The target is a DUF4238 domain-containing protein from Sphingomonadales, and the sequence used here may be just one domain of it. Its binding site spans several helices and their neighboring loops, with nonpolar patches set among polar and charged side chains. The binder is an 86-residue minibinder with three helices. All structures and binding outcomes here are computer predictions, with nothing measured.

The target sequence: MREDMPPPRKHHYLPEWYLSRWKRPWNGKEVIWEFGRVGPKKKLHSRYRHPSATGYAIDLYTIPNRDPEDASEIETKLLQFVDDRGAKAIAMAERNELAGPEDKVGLVRFMLSMLHRSPERIEFLENRLREDLFENPLFADEDPSVFRAGALNVFVDLVQSQAMIERMMELSVFIINLNDNAYDLMTSDSPLMMSNGLAHRDAFVILPTGPRTLVMLAENKSLPQHVAGYSGKIVSKAMNDAVIVQAKKLVFGADRRQERFIDNRLNRPVAQSAKSIDPVTGLVKWKI

The starting binder: MLKLRYAIFKLLVVIIMVDFGLGDEFEDAVKDKYEDYQEEVDDILDDYVKSGGDDEDEAVEKLIKASKKFIKEMIKEAKKLKKKNR

Predicted complex (target, then binder):
Amino acid sequence: MREDMPPPRKHHYLPEWYLSRWKRPWNGKEVIWEFGRVGPKKKLHSRYRHPSATGYAIDLYTIPNRDPEDASEIETKLLQFVDDRGAKAIAMAERNELAGPEDKVGLVRFMLSMLHRSPERIEFLENRLREDLFENPLFADEDPSVFRAGALNVFVDLVQSQAMIERMMELSVFIINLNDNAYDLMTSDSPLMMSNGLAHRDAFVILPTGPRTLVMLAENKSLPQHVAGYSGKIVSKAMNDAVIVQAKKLVFGADRRQERFIDNRLNRPVAQSAKSIDPVTGLVKWKI
Amino acid sequence: MLKLRYAIFKLLVVIIMVDFGLGDEFEDAVKDKYEDYQEEVDDILDDYVKSGGDDEDEAVEKLIKASKKFIKEMIKEAKKLKKKNR
């Protein structure tokens, strides 16, 4: 290793505290289970992990061509703040103590960030910026790091959208606790469910926050009351279906008991419809 | 958090400034383009909140398009200034 090069940095797109909410005893350790497809046959592979050892990518948010102490500014000035305030807000919400707008905005920023922070999202943005510009004469001999910088710029715009934050702050916060009859909820590298647009009175944002806990933003009690009319098995299965189908690469759970459920859904061909579309309005809905 | 958007803008400017060997005149030359880009981003994100369709993917594609346009404008200005400074 060259001594004048900074060490690679782990940038967590799933905070350790968030994944730790799925920790369970196994063989004398506190672990979570990670699921992903490996090899040319795309076989589902499962393994135990400590939460600190997964949910990251090396230099994911590293700003190119900055001094080493400034290169992690997105991680240290934005995402660490979002994650710390999110952890506090979720804990407060679960204790029914989320009272003030300052703490609520911590929840909102964390949930909004979960839409966009995956390595696959950043790579998608970079590739889309590079597409058709790669062969453009203006870019002959240019440093390709401009496309990475552009992708990070779009990412920051998405995560800090004032319009989205203001609208999500208008929604009410609900905690849904599932009983012993439910399946354990899982999470993934894309765990947030959101309705099409947030202006509609039926708008929702839903995030699993543990094996038995969902956080929901919604206009009023109507949606959470509707959900409460279903058994915990129905609700947990529907949420797990959405979370796994949305996943880009990785799914996480407290144990391996749902491995077949994951294998049937993760990165499966598009012919398997995961979206529920209202036949009258055409809007994407959570299918329960 | 608004200051980070400006810091990222300066990053894009610095990358191009270093690549073309330009100074502060480049930042001045692209300032109006940056302001136009910022207004377009804010408009896209406002529309995203208000629409009821498949708006996340559409908003992301519009942001990508706006970013491509802005990056191209910056490169054109940099090349123009490089020729002028010879």

The site takes in target helix residues from R121 to L133 and from V146 to R167, along with the loops around F139 and from M194 to H200. Each trial makes one or more replacements in the working design, the best binder so far, and is compared with it.

How does predicted affinity change with G53→D/D54→R/L63→A? It rises. In the binder's loop, G53 gives up a backbone hydrogen bond to target N196, while the new R54 makes a backbone-to-backbone bond with target G197. On helix 3, the smaller A63 lets go of target L158 and only grazes V154. Binder L45 now reaches L158, and binder Y48 settles against target M194 and G197. The gain may come from a better fit along this target loop, though no single replacement can take the credit. All three enter the working design.

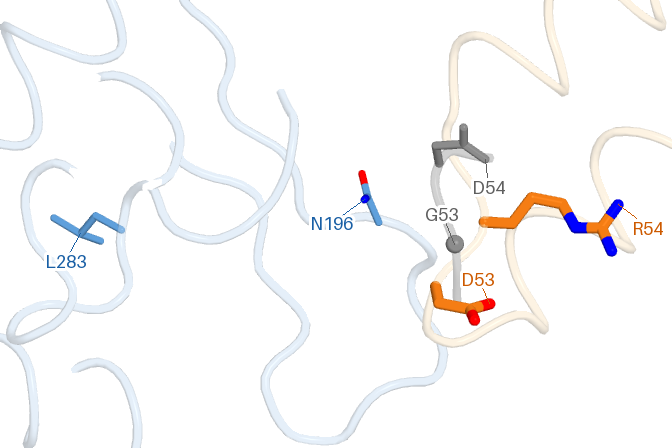
G53→D and D54→R with target N196 and L283, showing old side chains in gray, new ones in orange and target residues in blue. Here and below, any dashes link polar atoms that lie close in one sampled model; the discussion ignores those that don't recur across predictions.

Does I64→E help or hurt? It hurts predicted binding badly. On binder helix 3, I64 rests against target F124, L125, R128 and L129, a largely greasy patch. Glutamate finds no lasting contact, even with an arginine there, and the binder adopts a different pose. Burying a charge among nonpolar groups is costly, which probably explains the loss. I64 stays.

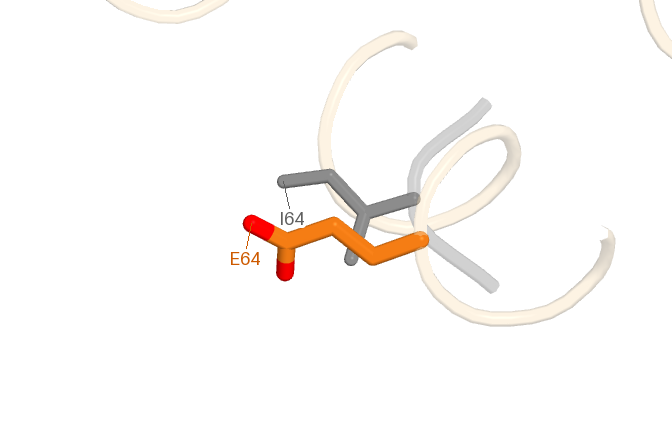
I64→E, with the old binder laid onto the new pose and no target residue close enough to draw.

Is S51→Y/E61→W likely to strengthen, weaken or preserve binding? It weakens it, by this estimate. The binder loop loses the backbone hydrogen bonds from S51 to target L198 and A199. On helix 3, E61 trades its salt bridge with target R128 for a tryptophan lying against F124 and R128. The added ring surface apparently fails to repay the lost polar contacts, but the two replacements cannot be judged separately here. Neither is kept.

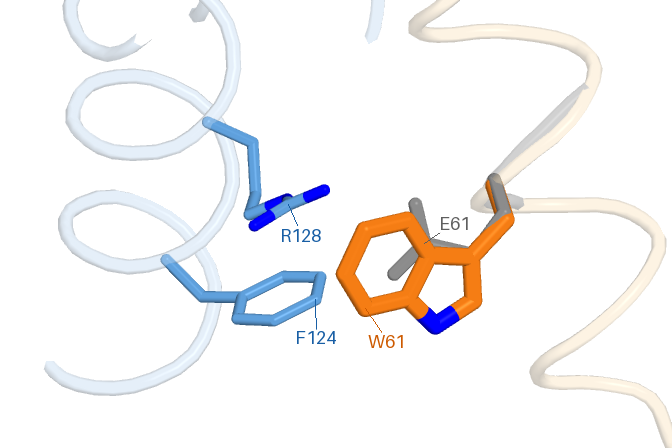
E61→W beside target F124 and R128.

Would the R5→L/K79→R variant bind more weakly than the working design, or more strongly? Far more weakly, the prediction says, and in a different pose. R5 on binder helix 1 forms a salt bridge with target D157, which leucine cannot do. K79 on helix 3 leans on target L138 and hydrogen-bonds to its backbone, whereas R79 ends up just brushing E170. Either loss could unsettle the binder, and both replacements are dropped.

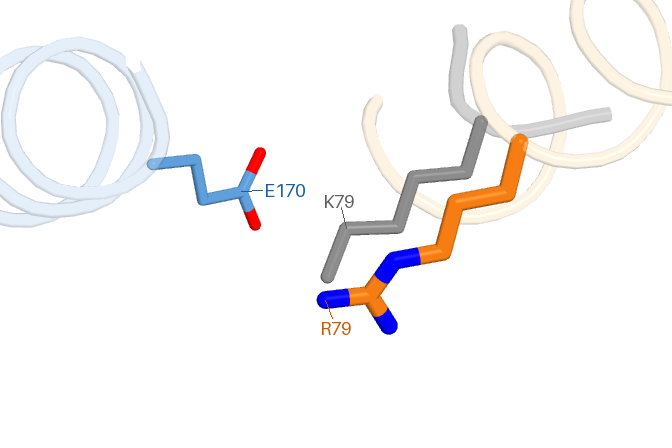
K79→R and target E170, with the old binder laid onto the new pose.

What happens to predicted affinity with Y34→L? It falls sharply. Y34 on binder helix 2 makes only glancing contact with target N153, yet with leucine there the binder shifts pose and the position has no stable partner. So small a contact does not explain so large a loss. Tyrosine may help hold the binder's own helices in place, but that is a guess. Y34 remains.

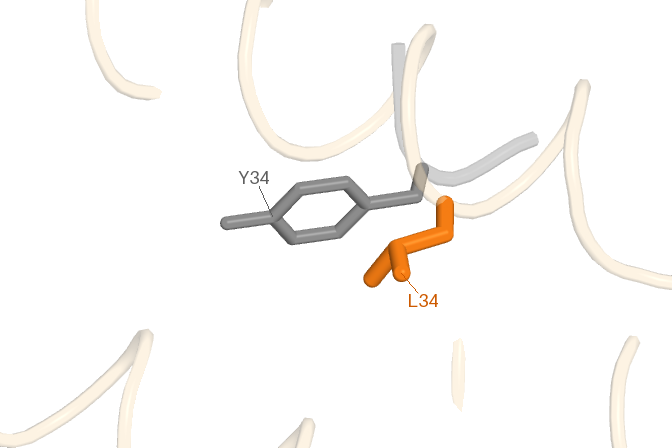
Y34→L, with the old binder laid onto the new pose and no target residue within drawing range.

Is F9→L/D19→L/Y37→Q a help or a hindrance? A severe hindrance in the prediction, which can no longer place the binder reliably. In the working design, binder F9 grazes target N153 and binder D19 sits near the like charge of target E142. Y37, on helix 2, hydrogen-bonds to target N153 and D157. Glutamine's shorter reach is a plausible culprit, but without a trustworthy pose the blame cannot be assigned. All three are discarded.

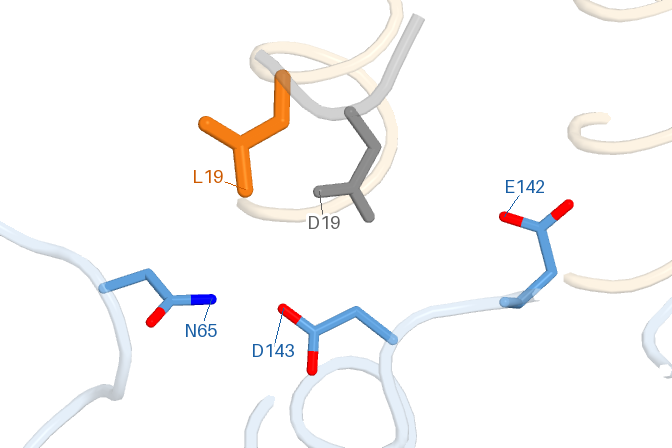
D19→L near target N65, E142 and D143, with the variant laid onto the earlier design's pose.

What is the best estimate for Y34→W/V49→F/R54→Q: stronger, weaker or unchanged binding? Much weaker, by this estimate, again with no dependable pose. Binder V49, on helix 2, nestles against target A163, M164 and R167 while its backbone bonds to A199, so phenylalanine may simply be too big. The variant also alters binder R54, whose backbone bonds to target G197, and Y34, already sensitive to replacement. Any of these could contribute, and none is carried forward.

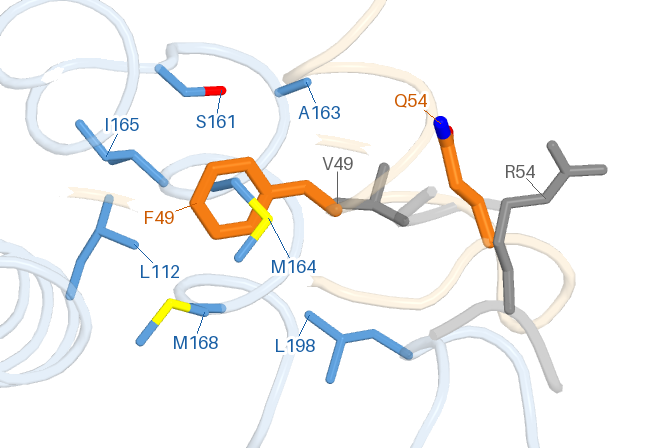
V49→F and R54→Q with target L112, S161, A163, M164, I165, M168 and L198, the variant laid onto the earlier design's pose.

Should E56→Y bind more tightly or more loosely than the working design? More tightly, the model predicts. E56, on binder helix 3, touches target M194 and forms a salt bridge with R121. Tyrosine fits among target L115, H116, M164 and M194 and hydrogen-bonds to H116. The salt bridge goes, as does another from binder D57 to R121. Filling this mostly nonpolar pocket with a ring that can also hydrogen-bond seems worth more than those charge pairs. Y56 joins the working design.

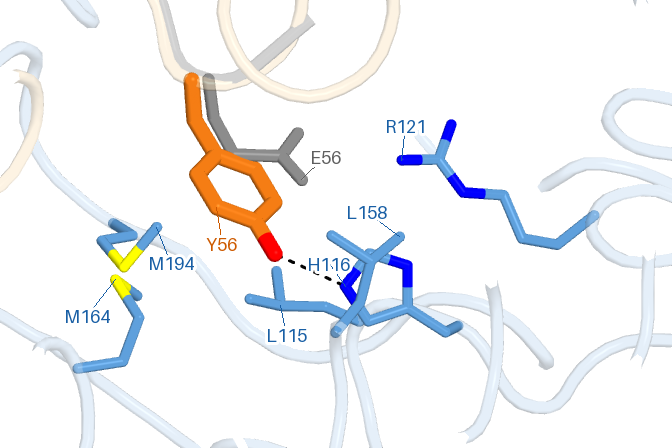
E56→Y among target L115, H116, R121, L158, M164 and M194.

How does predicted affinity respond to Y48→W/K50→Y? It holds about steady. On binder helix 2, tryptophan keeps Y48's contacts with target M164, M194, G197 and L198 and adds N196, but loses the hydrogen bond to the backbone of S195. Y50 rests on target A199, which lysine only skimmed. Extra surface may roughly offset the lost bond. The working design is unchanged.

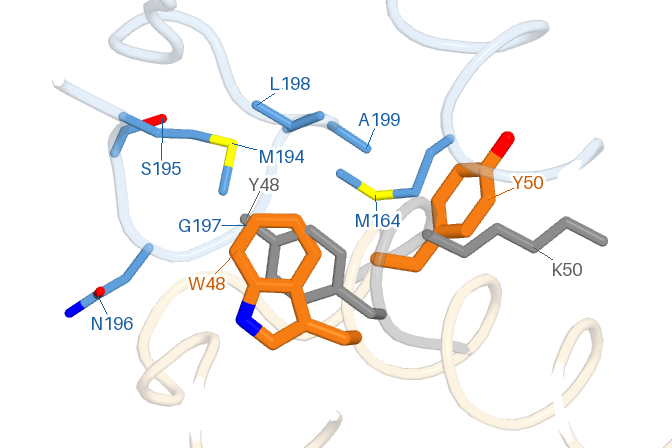
Y48→W and K50→Y beside target M164 and the loop from M194 to A199.

Does D53→E/I75→Q do good or harm? Harm, as modelled. Binder position 53 stays at the fringe of target N196 and G197 with either acid. On helix 3, I75 lies against target L138, F139 and E142. Glutamine keeps F139 and gains a hydrogen bond to N136, but leaves the other two. A polar group on this greasy loop is the likelier cause, although it is not tested alone. Both replacements are set aside.

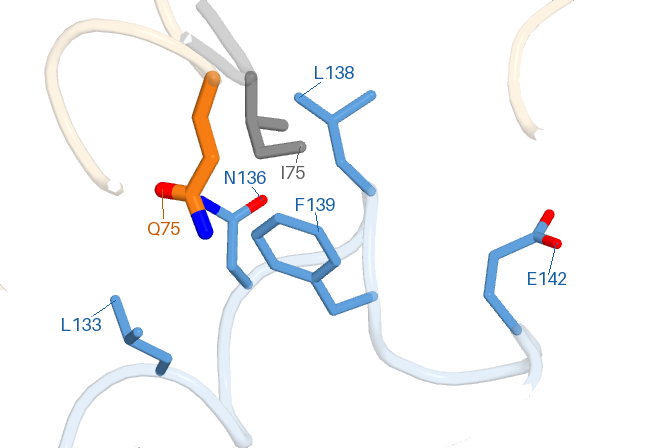
I75→Q with target L133, N136, L138, F139 and E142.

Would D19→E/I75→L strengthen, weaken or preserve binding? It roughly preserves it, by this estimate. On binder helix 1, E19 sits clear of the like charges of target E142 and D143. L75 holds only target F139, and binder K79 loses its bond to the L138 backbone, while binder K68 gains a salt bridge with target E131. Leucine seems an acceptable nonpolar substitute, though other gains could mask a cost. D19 and I75 stay.

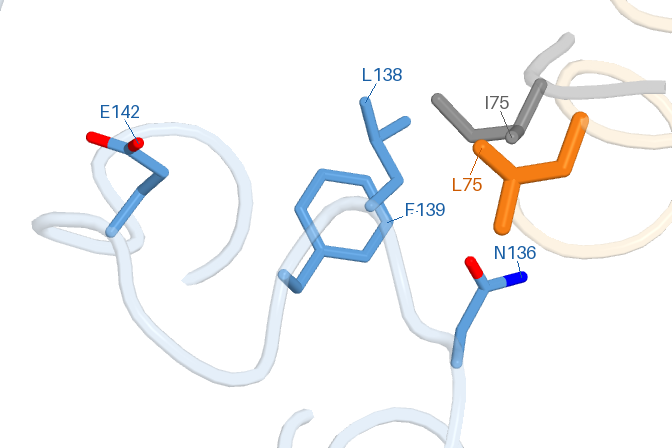
I75→L with target N136, L138, F139 and E142.

Is the S51→R variant expected to bind more weakly or more strongly? Probably neither, as the two come out about equal. In the binder loop, arginine loses serine's backbone bonds to target L198 and A199 and only skims G197 and A199. Those bonds therefore look dispensable, which shifts suspicion for the S51→Y/E61→W result toward the tryptophan without proving it. Serine is retained.

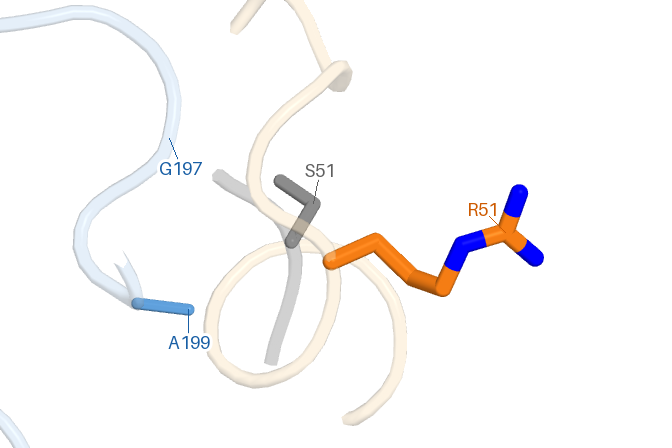
S51→R next to target G197 and A199.

Where does L4→M/D46→E/K72→H take predicted affinity? It stays about level. On binder helix 1, M4 keeps leucine's contacts with target E73, L78 and V156 and adds I74. Binder position 46 remains marginal beside target A163. On helix 3, H72 touches target L138 in place of L133 and F139. These look like even trades, and none is adopted.

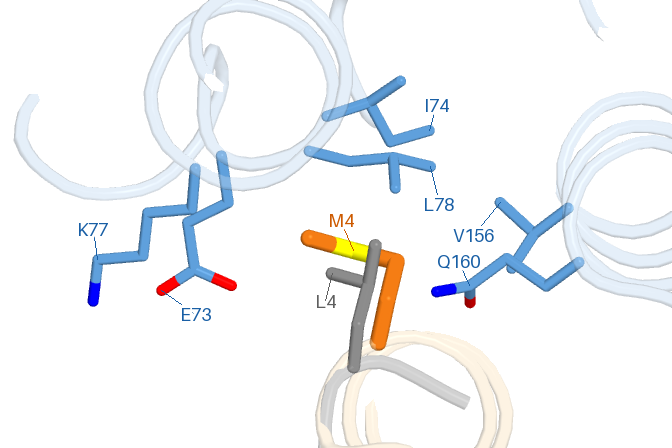
L4→M among target E73, I74, K77, L78, V156 and Q160.

Will F20→Y/M74→L help or hurt? It helps predicted binding. Binder F20, on helix 1, rests on target E142, and tyrosine keeps that contact while adding a hydrogen bond, a natural role for a hydroxyl beside a carboxylate. The helix also resettles, with binder I8 taking over target E73 and V156 from L4. Binder position 74 has no lasting target contact as either residue, but could act through the fold. The new bond is the more visible explanation, though the credit is shared. Both enter the working design.

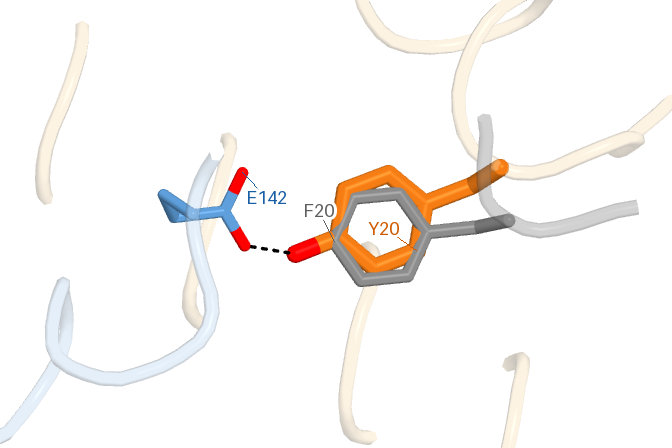
F20→Y and target E142, with the old binder laid onto the new pose.

Does the estimate for F9→I point to stronger, weaker or similar binding? Similar, by this estimate. Neither side chain at this helix 1 position of the binder holds on to the target, so there is little to gain or lose. It also suggests that F9→L was not the main problem in its trial. F9 stays.

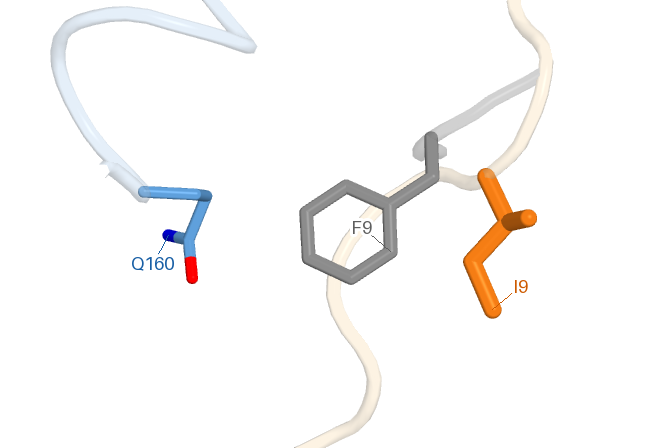
F9→I near target Q160.

Would Y37→F bind more weakly than the working design, or more strongly? More weakly, according to the prediction. Removing only the hydroxyl from this binder residue costs the hydrogen bonds to target N153 and D157, and the ring is left just grazing them. Since glutamine also appeared in a variant that fared badly, the position seems to need a hydrogen-bonding group at tyrosine's reach. Y37 is kept.

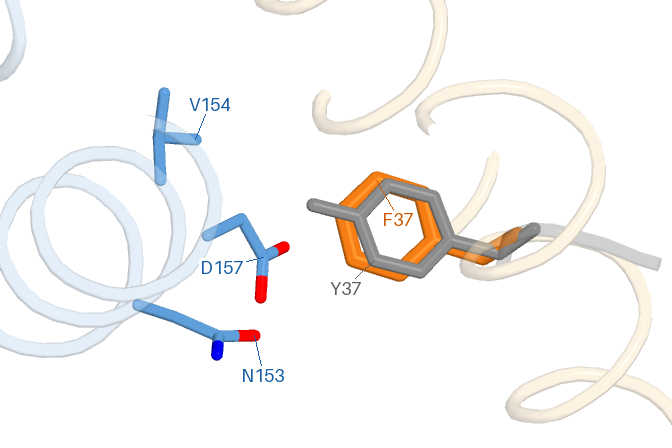
Y37→F beside target N153, V154 and D157.

The best design overall carries F20→Y/G53→D/D54→R/E56→Y/L63→A/M74→L. It is predicted to bind far better than the starting binder, and its interface is modelled with confidence.

The final sequence: MLKLRYAIFKLLVVIIMVDYGLGDEFEDAVKDKYEDYQEEVDDILDDYVKSGDRDYDEAVEKAIKASKKFIKELIKEAKKLKKKNR

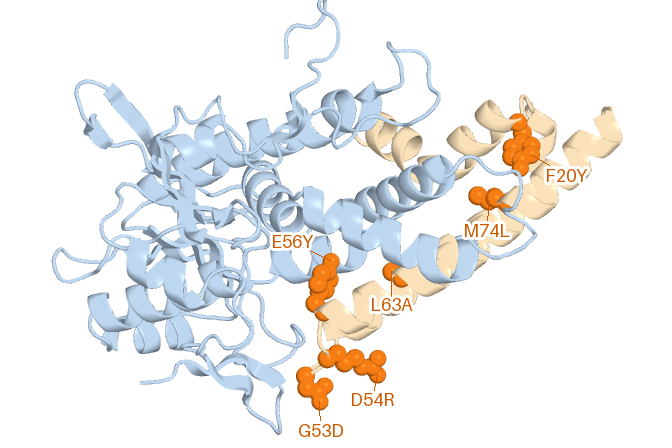
The whole final complex, with the target in pale blue, the binder in pale orange and side chains that differ from the start as orange spheres.

For this target, the predictions favor nonpolar anchors combined with well-placed tyrosines. The clearest support, from single replacements, is for binder Y56 in the pocket of target L115, H116, M164 and M194, binder I64 against target F124 and L125, and binder Y37 bonding to target N153 and D157. Binder Y34 also matters, for reasons the contacts leave unclear.

With less certainty, the predictions favor a hydroxyl-bearing ring at binder position 20 for target E142, an aromatic at 48 and a compact side chain at 49 beside target M164, and an aliphatic one at 75 on target F139. Binder E61 is worth keeping opposite target R128, as are R5 and K79. Binder positions 9 and 51 look more forgiving.

The changes to avoid, on these predictions, are an acid at binder position 64, leucine at 34 and loss of the hydroxyl at 37, and probably also a polar residue at 75 or extra bulk at 49.